The target was a protein from a Saprospiraceae bacterium that contains a DNA-binding domain of the AbrB/MazE/SpoVT family. Its binding site was made largely of strands, together with part of a helix and neighboring loops, and it mixed hydrophobic side chains with acidic and basic ones.

Target sequence: MKLRTNKNSLRLRLSQKEVASFQQYGSIEECVNFSDQNSDCLRYSLIQADHEQISVTFINNHIRVYVPLAIASKWFADDQIGFDARILLKGEDYLYVLVEKDYQCLVDRPNEDESNNFPNPNAAKC

The starting design was a minibinder of 65 residues: NEVYFFPKKDALPLLQAIDKVGDAEAVKILKKRLKEVKADGEFANSEDGRGLISLIKNLIYFYSN

Co-folded model of the target and the binder:
Amino acid sequence: MKLRTNKNSLRLRLSQKEVASFQQYGSIEECVNFSDQNSDCLRYSLIQADHEQISVTFINNHIRVYVPLAIASKWFADDQIGFDARILLKGEDYLYVLVEKDYQCLVDRPNEDESNNFPNPNAAKC
Amino acid sequence: NEVYFFPKKDALPLLQAIDKVGDAEAVKILKKRLKEVKADGEFANSEDGRGLISLIKNLIYFYSN
Repeated sequence: MKLRTNKNSLRLRLSQKEVASFQQYGSIEECVNFSDQNSDCLRYSLIQADHEQISVTFINNHIRVYVPLAIASKWFADDQIGFDARILLKGEDYLYVLVEKDYQCLVDRPNEDESNNFPNPNAAKC
Repeated sequence: NEVYFFPKKDALPLLQAIDKVGDAEAVKILKKRLKEVKADGEFANSEDGRGLISLIKNLIYFYSN
């Protein structure tokens, strides 16, 4: 699972296998280790929750992005690539959250079978 | 708050194009696509068109200097 930030934003990108794992287990998590100390890590998770809205917490070096069940269920459909939301902060400020399926152009594979990424219907035209 | 979805057919070519380039060139591509989408009034007012416009506007904002 890839995490990118640009200004006040979180962009999460999941491979086909990672989306399947998220769907099956209800959550997916990545850990960045800064040392051999177990407490010395940054965790970021995508979590299905019985909530009405997308929410984010940052507690004990752990970014948790909570996705309502209804939103996750719609996103699992084959015709959906991603969704976004603005989580309102104080005043005019917001956290932009973007969650998307990670597609690659697989020029070395002309057929539809891809191991870790979603199939590209236009793979020949990449 | 409000959640927008972007279908694969509308968003995939754009997202792949901007992944191949730096942020400045990505902003140029996004601005061009925004003009094209807004010029098609029927699509721009559809659910899929509104979702694509929201995505493009947010990406322009966050990738601009």

All structures and effects described here came from prediction, not measurement, and real binding may differ. Each design was made from the best one so far, called the reference, and compared with it. Replacements always refer to the binder.

The predicted outcome of E47K was no real change in binding. Glu47, in the binder's fourth helix, had formed a salt bridge with the target's Lys74, and the replacement put a positive charge there instead. Since even a charge reversal was tolerated, this pair probably contributed little. The starting design remained the reference.

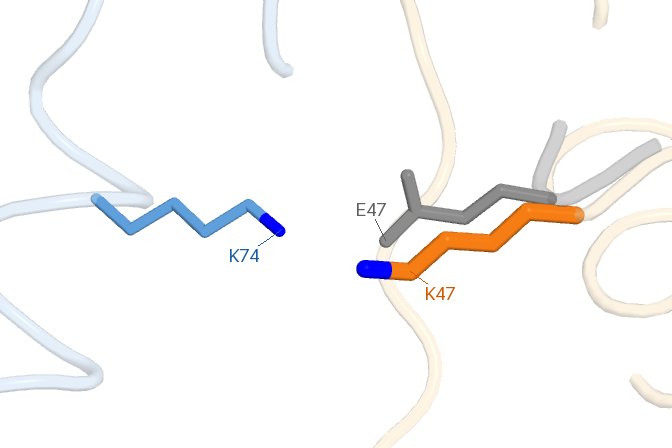
E47K beside the target's Lys74, with the old side chain in gray, the new one in orange and target residues in blue. In every panel, a dashed line is a polar contact in that particular model; a bond that most other predictions lack is treated as absent in the text.

L15E was predicted to be neutral for binding. Leu15, in the binder's first helix, had only grazed the target's Arg11, Ile81 and Glu100. Glutamate formed a salt bridge with the target's Arg13 but also lay near Glu100, so attraction and repulsion may have canceled. It was not kept.

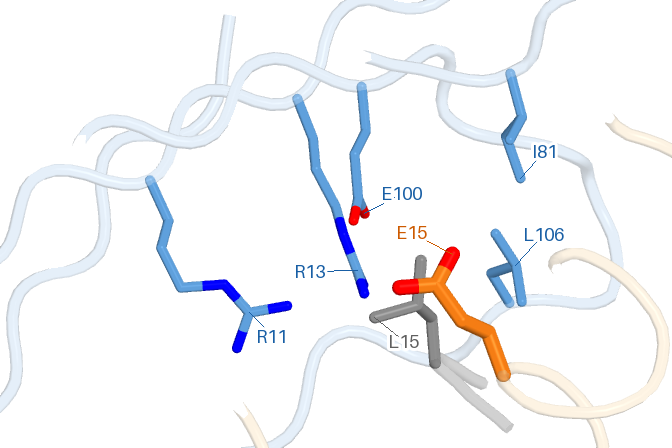
L15E with the target's Arg11, Arg13, Ile81, Glu100 and Leu106.

Judged against the reference, the N1Q design had a firmer predicted hold on the target. Asn1, at the binder's N-terminus, had made only glancing contact with the target's Gln53, Arg86 and Ile87. Glutamine packed against the target's Gln53, Ile54 and Ala85 and hydrogen-bonded to the Ile54 backbone. Its extra methylene apparently gave the amide the reach it needed. This design became the reference.

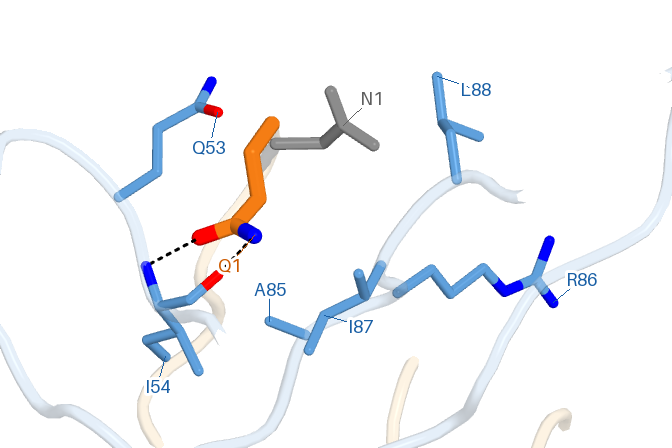
N1Q with the target's Gln53, Ile54, Ala85, Arg86, Ile87 and Leu88.

For F62M, the computed result was essentially unchanged binding. Phe62, in the binder's fourth helix, had rested on the target's Lys7, Asn8, Ser9, Tyr94 and Tyr96. Methionine kept Ser9 and Tyr96 and added Asn6, suggesting that a flexible hydrophobic chain could stand in for the ring. Phenylalanine stayed in the reference.

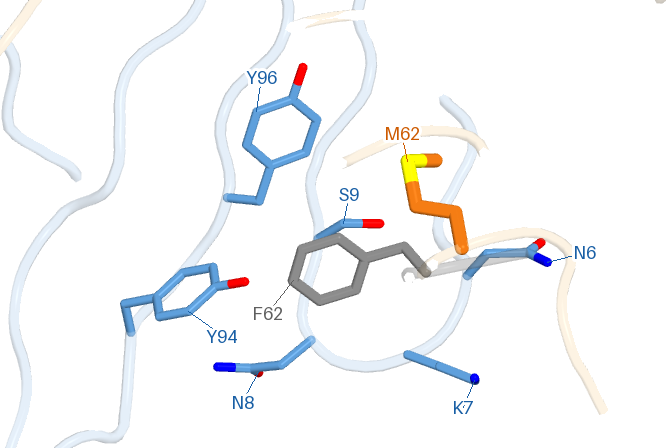
F62M with the target's Asn6, Lys7, Asn8, Ser9, Tyr94 and Tyr96.

D19W was predicted to be strongly unfavorable for binding. From the binder's first helix, Asp19 had formed salt bridges with the target's Arg11 and Arg13. Tryptophan packed on the target's Arg13 and Gln104 and hydrogen-bonded to the latter, but these contacts seemed a poor exchange for a negative charge beside arginines. It was dropped.

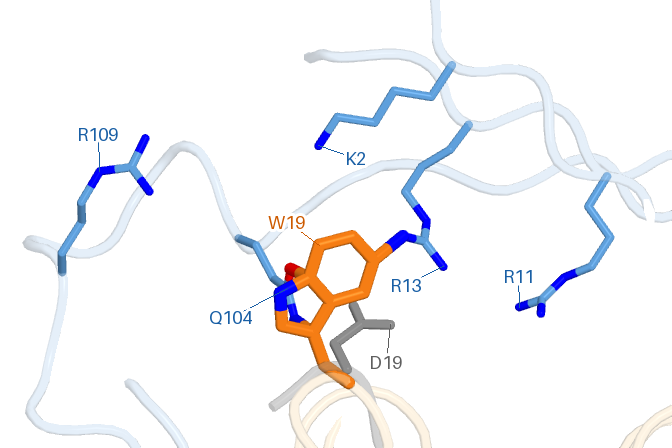
D19W with the target's Lys2, Arg11, Arg13, Gln104 and Arg109.

The K20S/D23P design was expected to hold the target more loosely than the reference. Binder position 20, in the first helix, had no lasting target contact as either lysine or serine. Asp23, in the second helix, had made a salt bridge with the target's Arg4 and a hydrogen bond with its Asn6, and proline made neither. That loss was a plausible cause, as was proline's constraint on the backbone, but the replacements were not tested separately. Neither was kept.

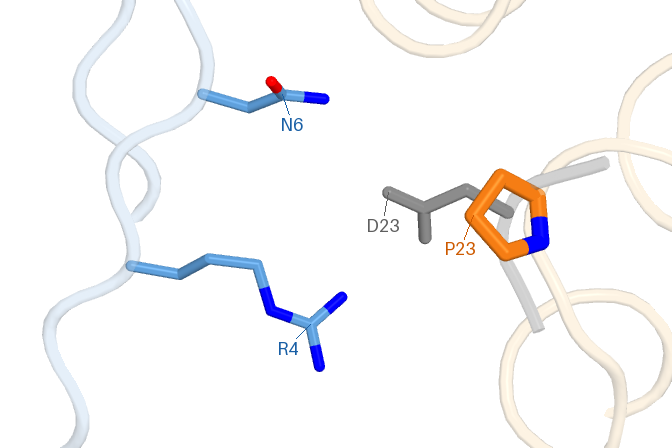
D23P with the target's Arg4 and Asn6.

The predicted outcome of F6Y was a large loss of binding. Phe6, in the binder's first strand, had made backbone hydrogen bonds with the target's Ile81 and Gly82 and packed on these and on Phe83, Asp84 and Leu98. Tyrosine kept most of this and even hydrogen-bonded to Asp84, although packing on Ile81 disappeared, as did a bond from the binder's Lys8 to the target's Asp78 backbone. Such small changes did not readily explain so large a loss. Possibly the hydroxyl was costly to accommodate in a close-fitting, partly hydrophobic site. Phenylalanine was retained.

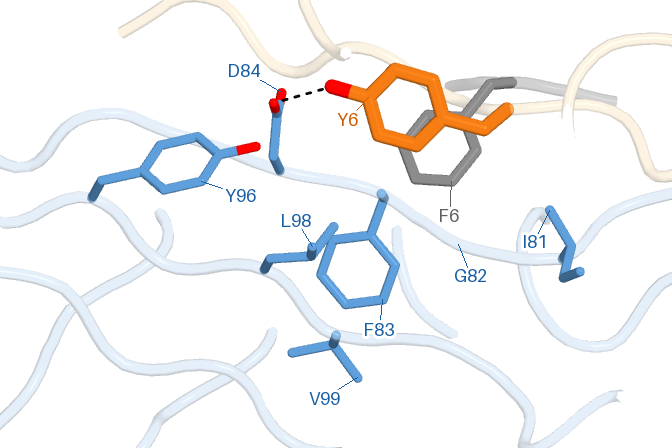
F6Y with the target's Ile81, Gly82, Phe83, Asp84, Tyr96, Leu98 and Val99.

D19Y was computed to be unfavorable for binding. Tyrosine hydrogen-bonded to the target's Arg11 and packed on its Arg13 and Leu106, but aspartate's salt bridges were gone, along with the one between the binder's Asp23 and the target's Arg4. As with tryptophan, a neutral ring appeared unable to make up for the charge, and the reference stood.

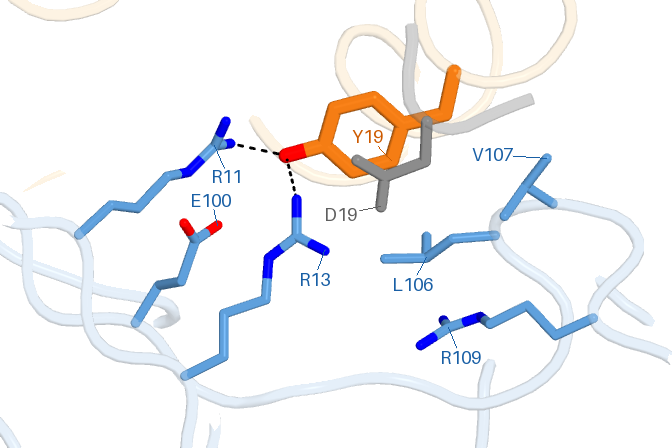
D19Y with the target's Arg11, Arg13, Glu100, Leu106, Val107 and Arg109.

Compared with the reference, the Y61W design gripped the target more firmly in the prediction. Tyr61, in the binder's fourth helix, had contributed a backbone hydrogen bond to the target's Lys7. Tryptophan preserved it and also packed against the target's Lys7, Ser9 and Tyr96, so the broader ring probably covered surface that tyrosine had left unused. Nearby, the binder's Phe62 traded contacts with the target's Lys7 and Asn8 for ones with Arg4 and Asn6, and the binder's Asn58 gained a hydrogen bond to the target's Asp84. This design, carrying N1Q/Y61W, became the reference.

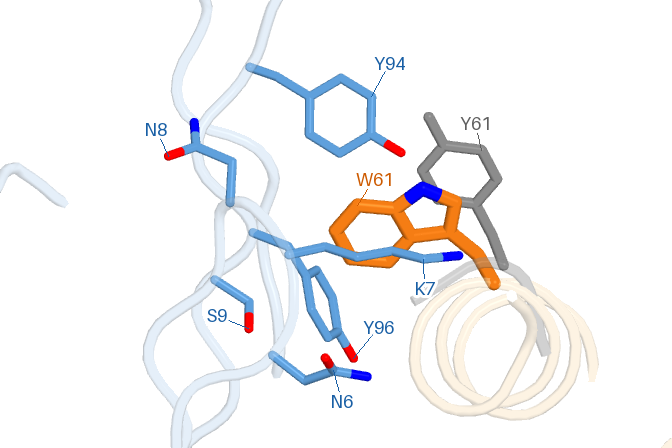
Y61W with the target's Asn6, Lys7, Asn8, Ser9, Tyr94 and Tyr96.

Y4H produced no real change in predicted binding. Tyr4, in the binder's first strand, had paired with the target's Asp84 through a hydrogen bond between their backbones, and histidine did the same. A main-chain contact would be expected to depend little on the side chain. The replacement was not adopted.

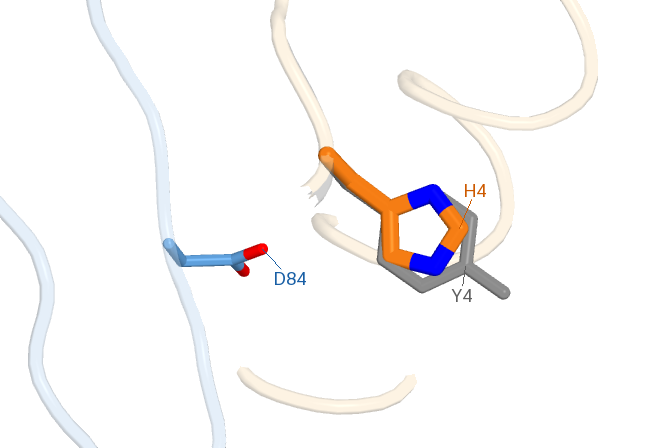
Y4H with the target's Asp84.

Y4H/F62M was neutral for binding in the model. The binder's His4 again kept the backbone bond to the target's Asp84. The binder's Phe62 had by now been packing on the target's Arg4, Asn6 and Ser9, with a backbone hydrogen bond to Asn6, whereas methionine packed on Asn6, Ser9 and Tyr96 without that bond. Two individually tolerated replacements thus offered nothing more together, and the reference was unchanged.

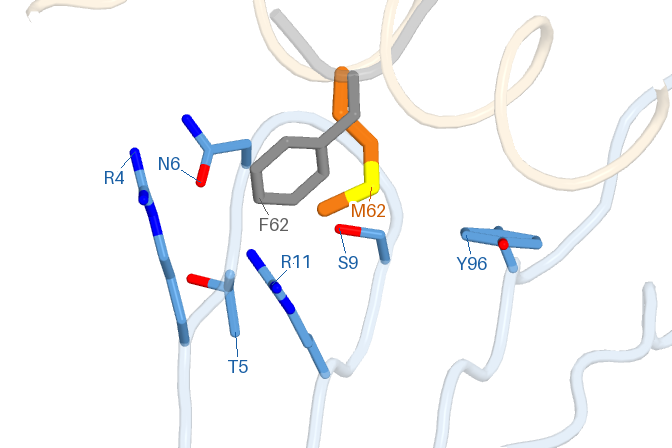
F62M in the Y4H/F62M design, with the target's Arg4, Thr5, Asn6, Ser9, Arg11 and Tyr96.

Judged against the reference, the predicted hold of I18A/F62M was neither firmer nor looser. Binder position 18, in the first helix, made no persistent target contact as isoleucine or alanine. The binder's Met62 kept the backbone bond to the target's Asn6 and packed on Asn6 and Tyr96. The bond from the binder's Asn58 to the target's Asp84 vanished at no evident cost. Neither replacement was carried forward.

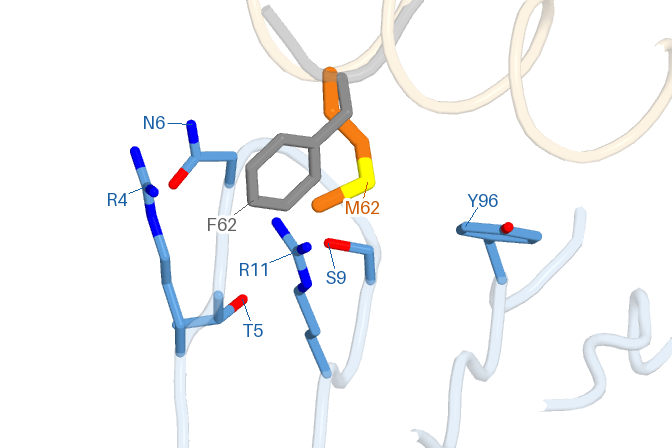
F62M in the I18A/F62M design, with the target's Arg4, Thr5, Asn6, Ser9, Arg11 and Tyr96.

The expected outcome of F5W was a loss of binding. Phe5, in the binder's first strand, had packed against the target's Ile71, Lys74, Trp75 and Phe83. Tryptophan touched the same residues, so the contacts did not account for the loss. The larger ring may have fitted less comfortably in a site that phenylalanine already filled. It was dropped.

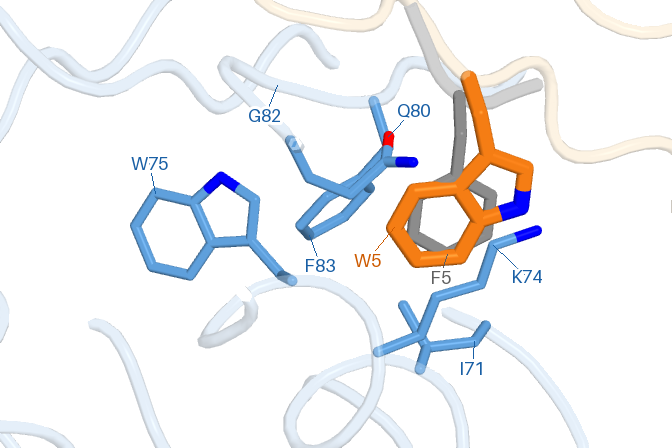
F5W with the target's Ile71, Lys74, Trp75, Gln80, Gly82 and Phe83.

L12M was predicted to be neutral for binding. Leu12, in the binder's first helix, had lain against the target's Ile81 and Tyr103, and methionine additionally reached Pro121. Either medium-sized hydrophobic chain seemed to suit this patch, and leucine stayed.

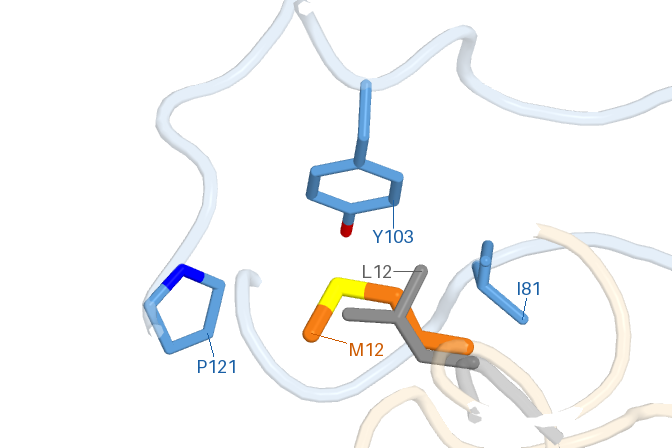
L12M with the target's Ile81, Tyr103 and Pro121.

Relative to the reference, the D19N design had a looser modelled hold on the target. The binder's Asp19 had formed a salt bridge with the target's Arg13, which asparagine only brushed. Because asparagine is nearly the same size and shape but uncharged, this was the clearest sign that the charge itself mattered, and it suggested that bulk alone had not caused the losses with tryptophan and tyrosine. Aspartate was retained.

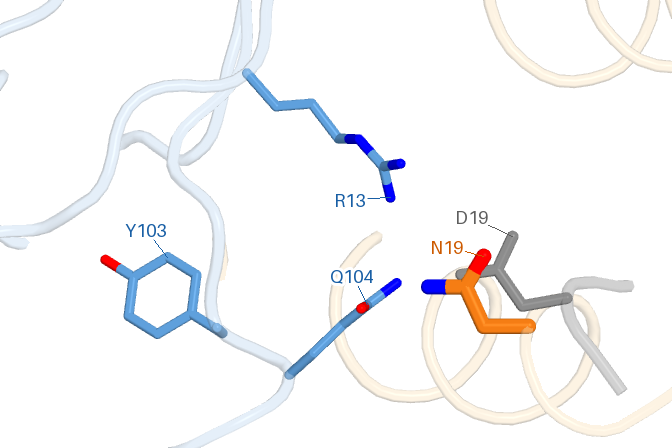
D19N with the target's Arg13, Tyr103 and Gln104.

L59F led to weaker predicted binding. Leu59, in the binder's fourth helix, had been in marginal contact with the target's Arg11 and Leu98, and phenylalanine packed on both. The added contact did not explain the result, though the rigid ring may have crowded the interface or the binder's own helices. It was not kept.

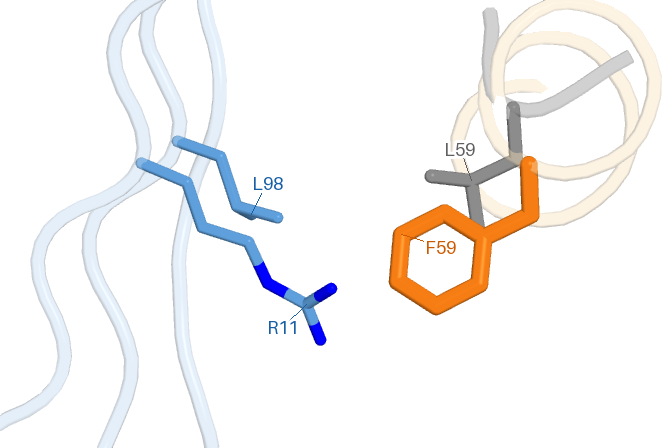
L59F with the target's Arg11 and Leu98.

E2T/P7K was computed to be favorable for binding. In the binder's N-terminal loop, threonine skimmed the target's Asp84, Ala85 and Arg86 just as Glu2 had. In the first strand, Pro7 had scarcely met the target's Asp79, Gln80 and Ile81, whereas lysine packed on Asp79 and formed a salt bridge with it. A positive charge beside this acidic loop offered a reasonable explanation, but neither replacement was tested alone, so the gain belonged to the pair. Both entered the reference.

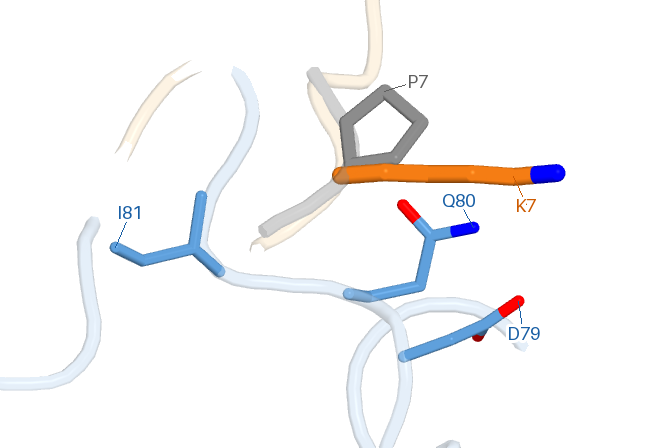
P7K with the target's Asp79, Gln80 and Ile81.

Against that reference, the N58K design was predicted to hold the target less firmly. Asn58, in the binder's fourth helix, had hydrogen-bonded to the target's Asp84 and Arg86 and packed on its Tyr96. Lysine kept the Tyr96 contact and hydrogen-bonded to the target's Tyr94, but it lost the original bonds and brought a positive charge up against Arg86. The salt bridges from the binder's Lys7 and Glu47 also disappeared. A small neutral amide probably suited the mixed charges here better, and asparagine was retained.

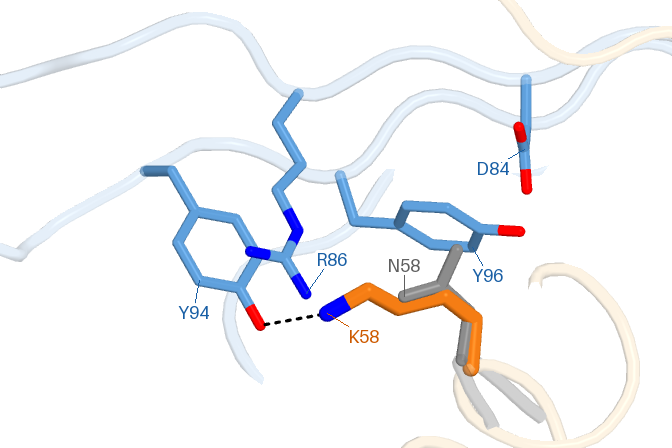
N58K with the target's Asp84, Arg86, Tyr94 and Tyr96.

The best design overall carried N1Q/E2T/P7K/Y61W. It was predicted to bind far better than the starting design, and its interface was modelled with confidence.

Final sequence: QTVYFFKKKDALPLLQAIDKVGDAEAVKILKKRLKEVKADGEFANSEDGRGLISLIKNLIWFYSN

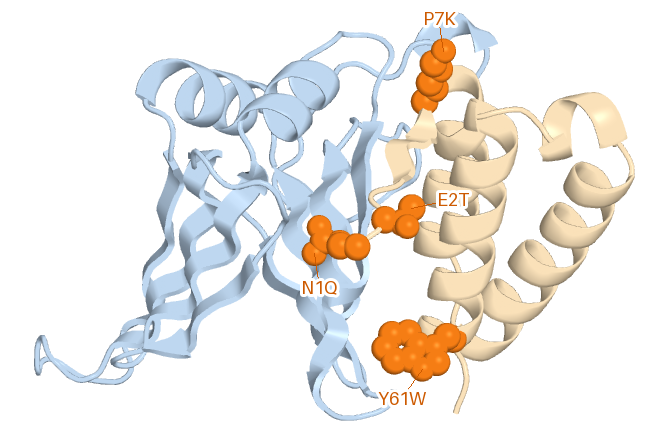
The final complex, with the target in pale blue, the binder in pale orange and the side chains that differ from the start as orange spheres.

For this target, the predictions favored a binder strand that paired through its backbone with the target's Ile81, Gly82 and Asp84. That strand presented Phe5 to the hydrophobic patch formed by the target's Ile71, Trp75 and Phe83, and Phe6 to the surface around its Leu98. Around this core, they favored glutamine at binder position 1 to reach the target's Ile54 backbone, tryptophan at 61 to cover the target's Lys7, Ser9 and Tyr96, and a neutral amide at 58. They also favored a negative charge at binder position 19, facing the target's Arg13 and neighboring arginines. With less certainty, because the evidence came from paired replacements, they supported the binder's Asp23 near the target's Arg4, and the binder's Lys7 near the target's Asp79, together with threonine at position 2.

Binder positions 4, 12, 15, 18, 47 and 62 tolerated the alternatives tried, with medium or large hydrophobic side chains serving at 12 and 62. The predictions argued against removing the charge at 19, adding a hydroxyl to the ring at 6, enlarging the side chain at 5 or 59, and placing lysine at 58 beside the target's Arg86.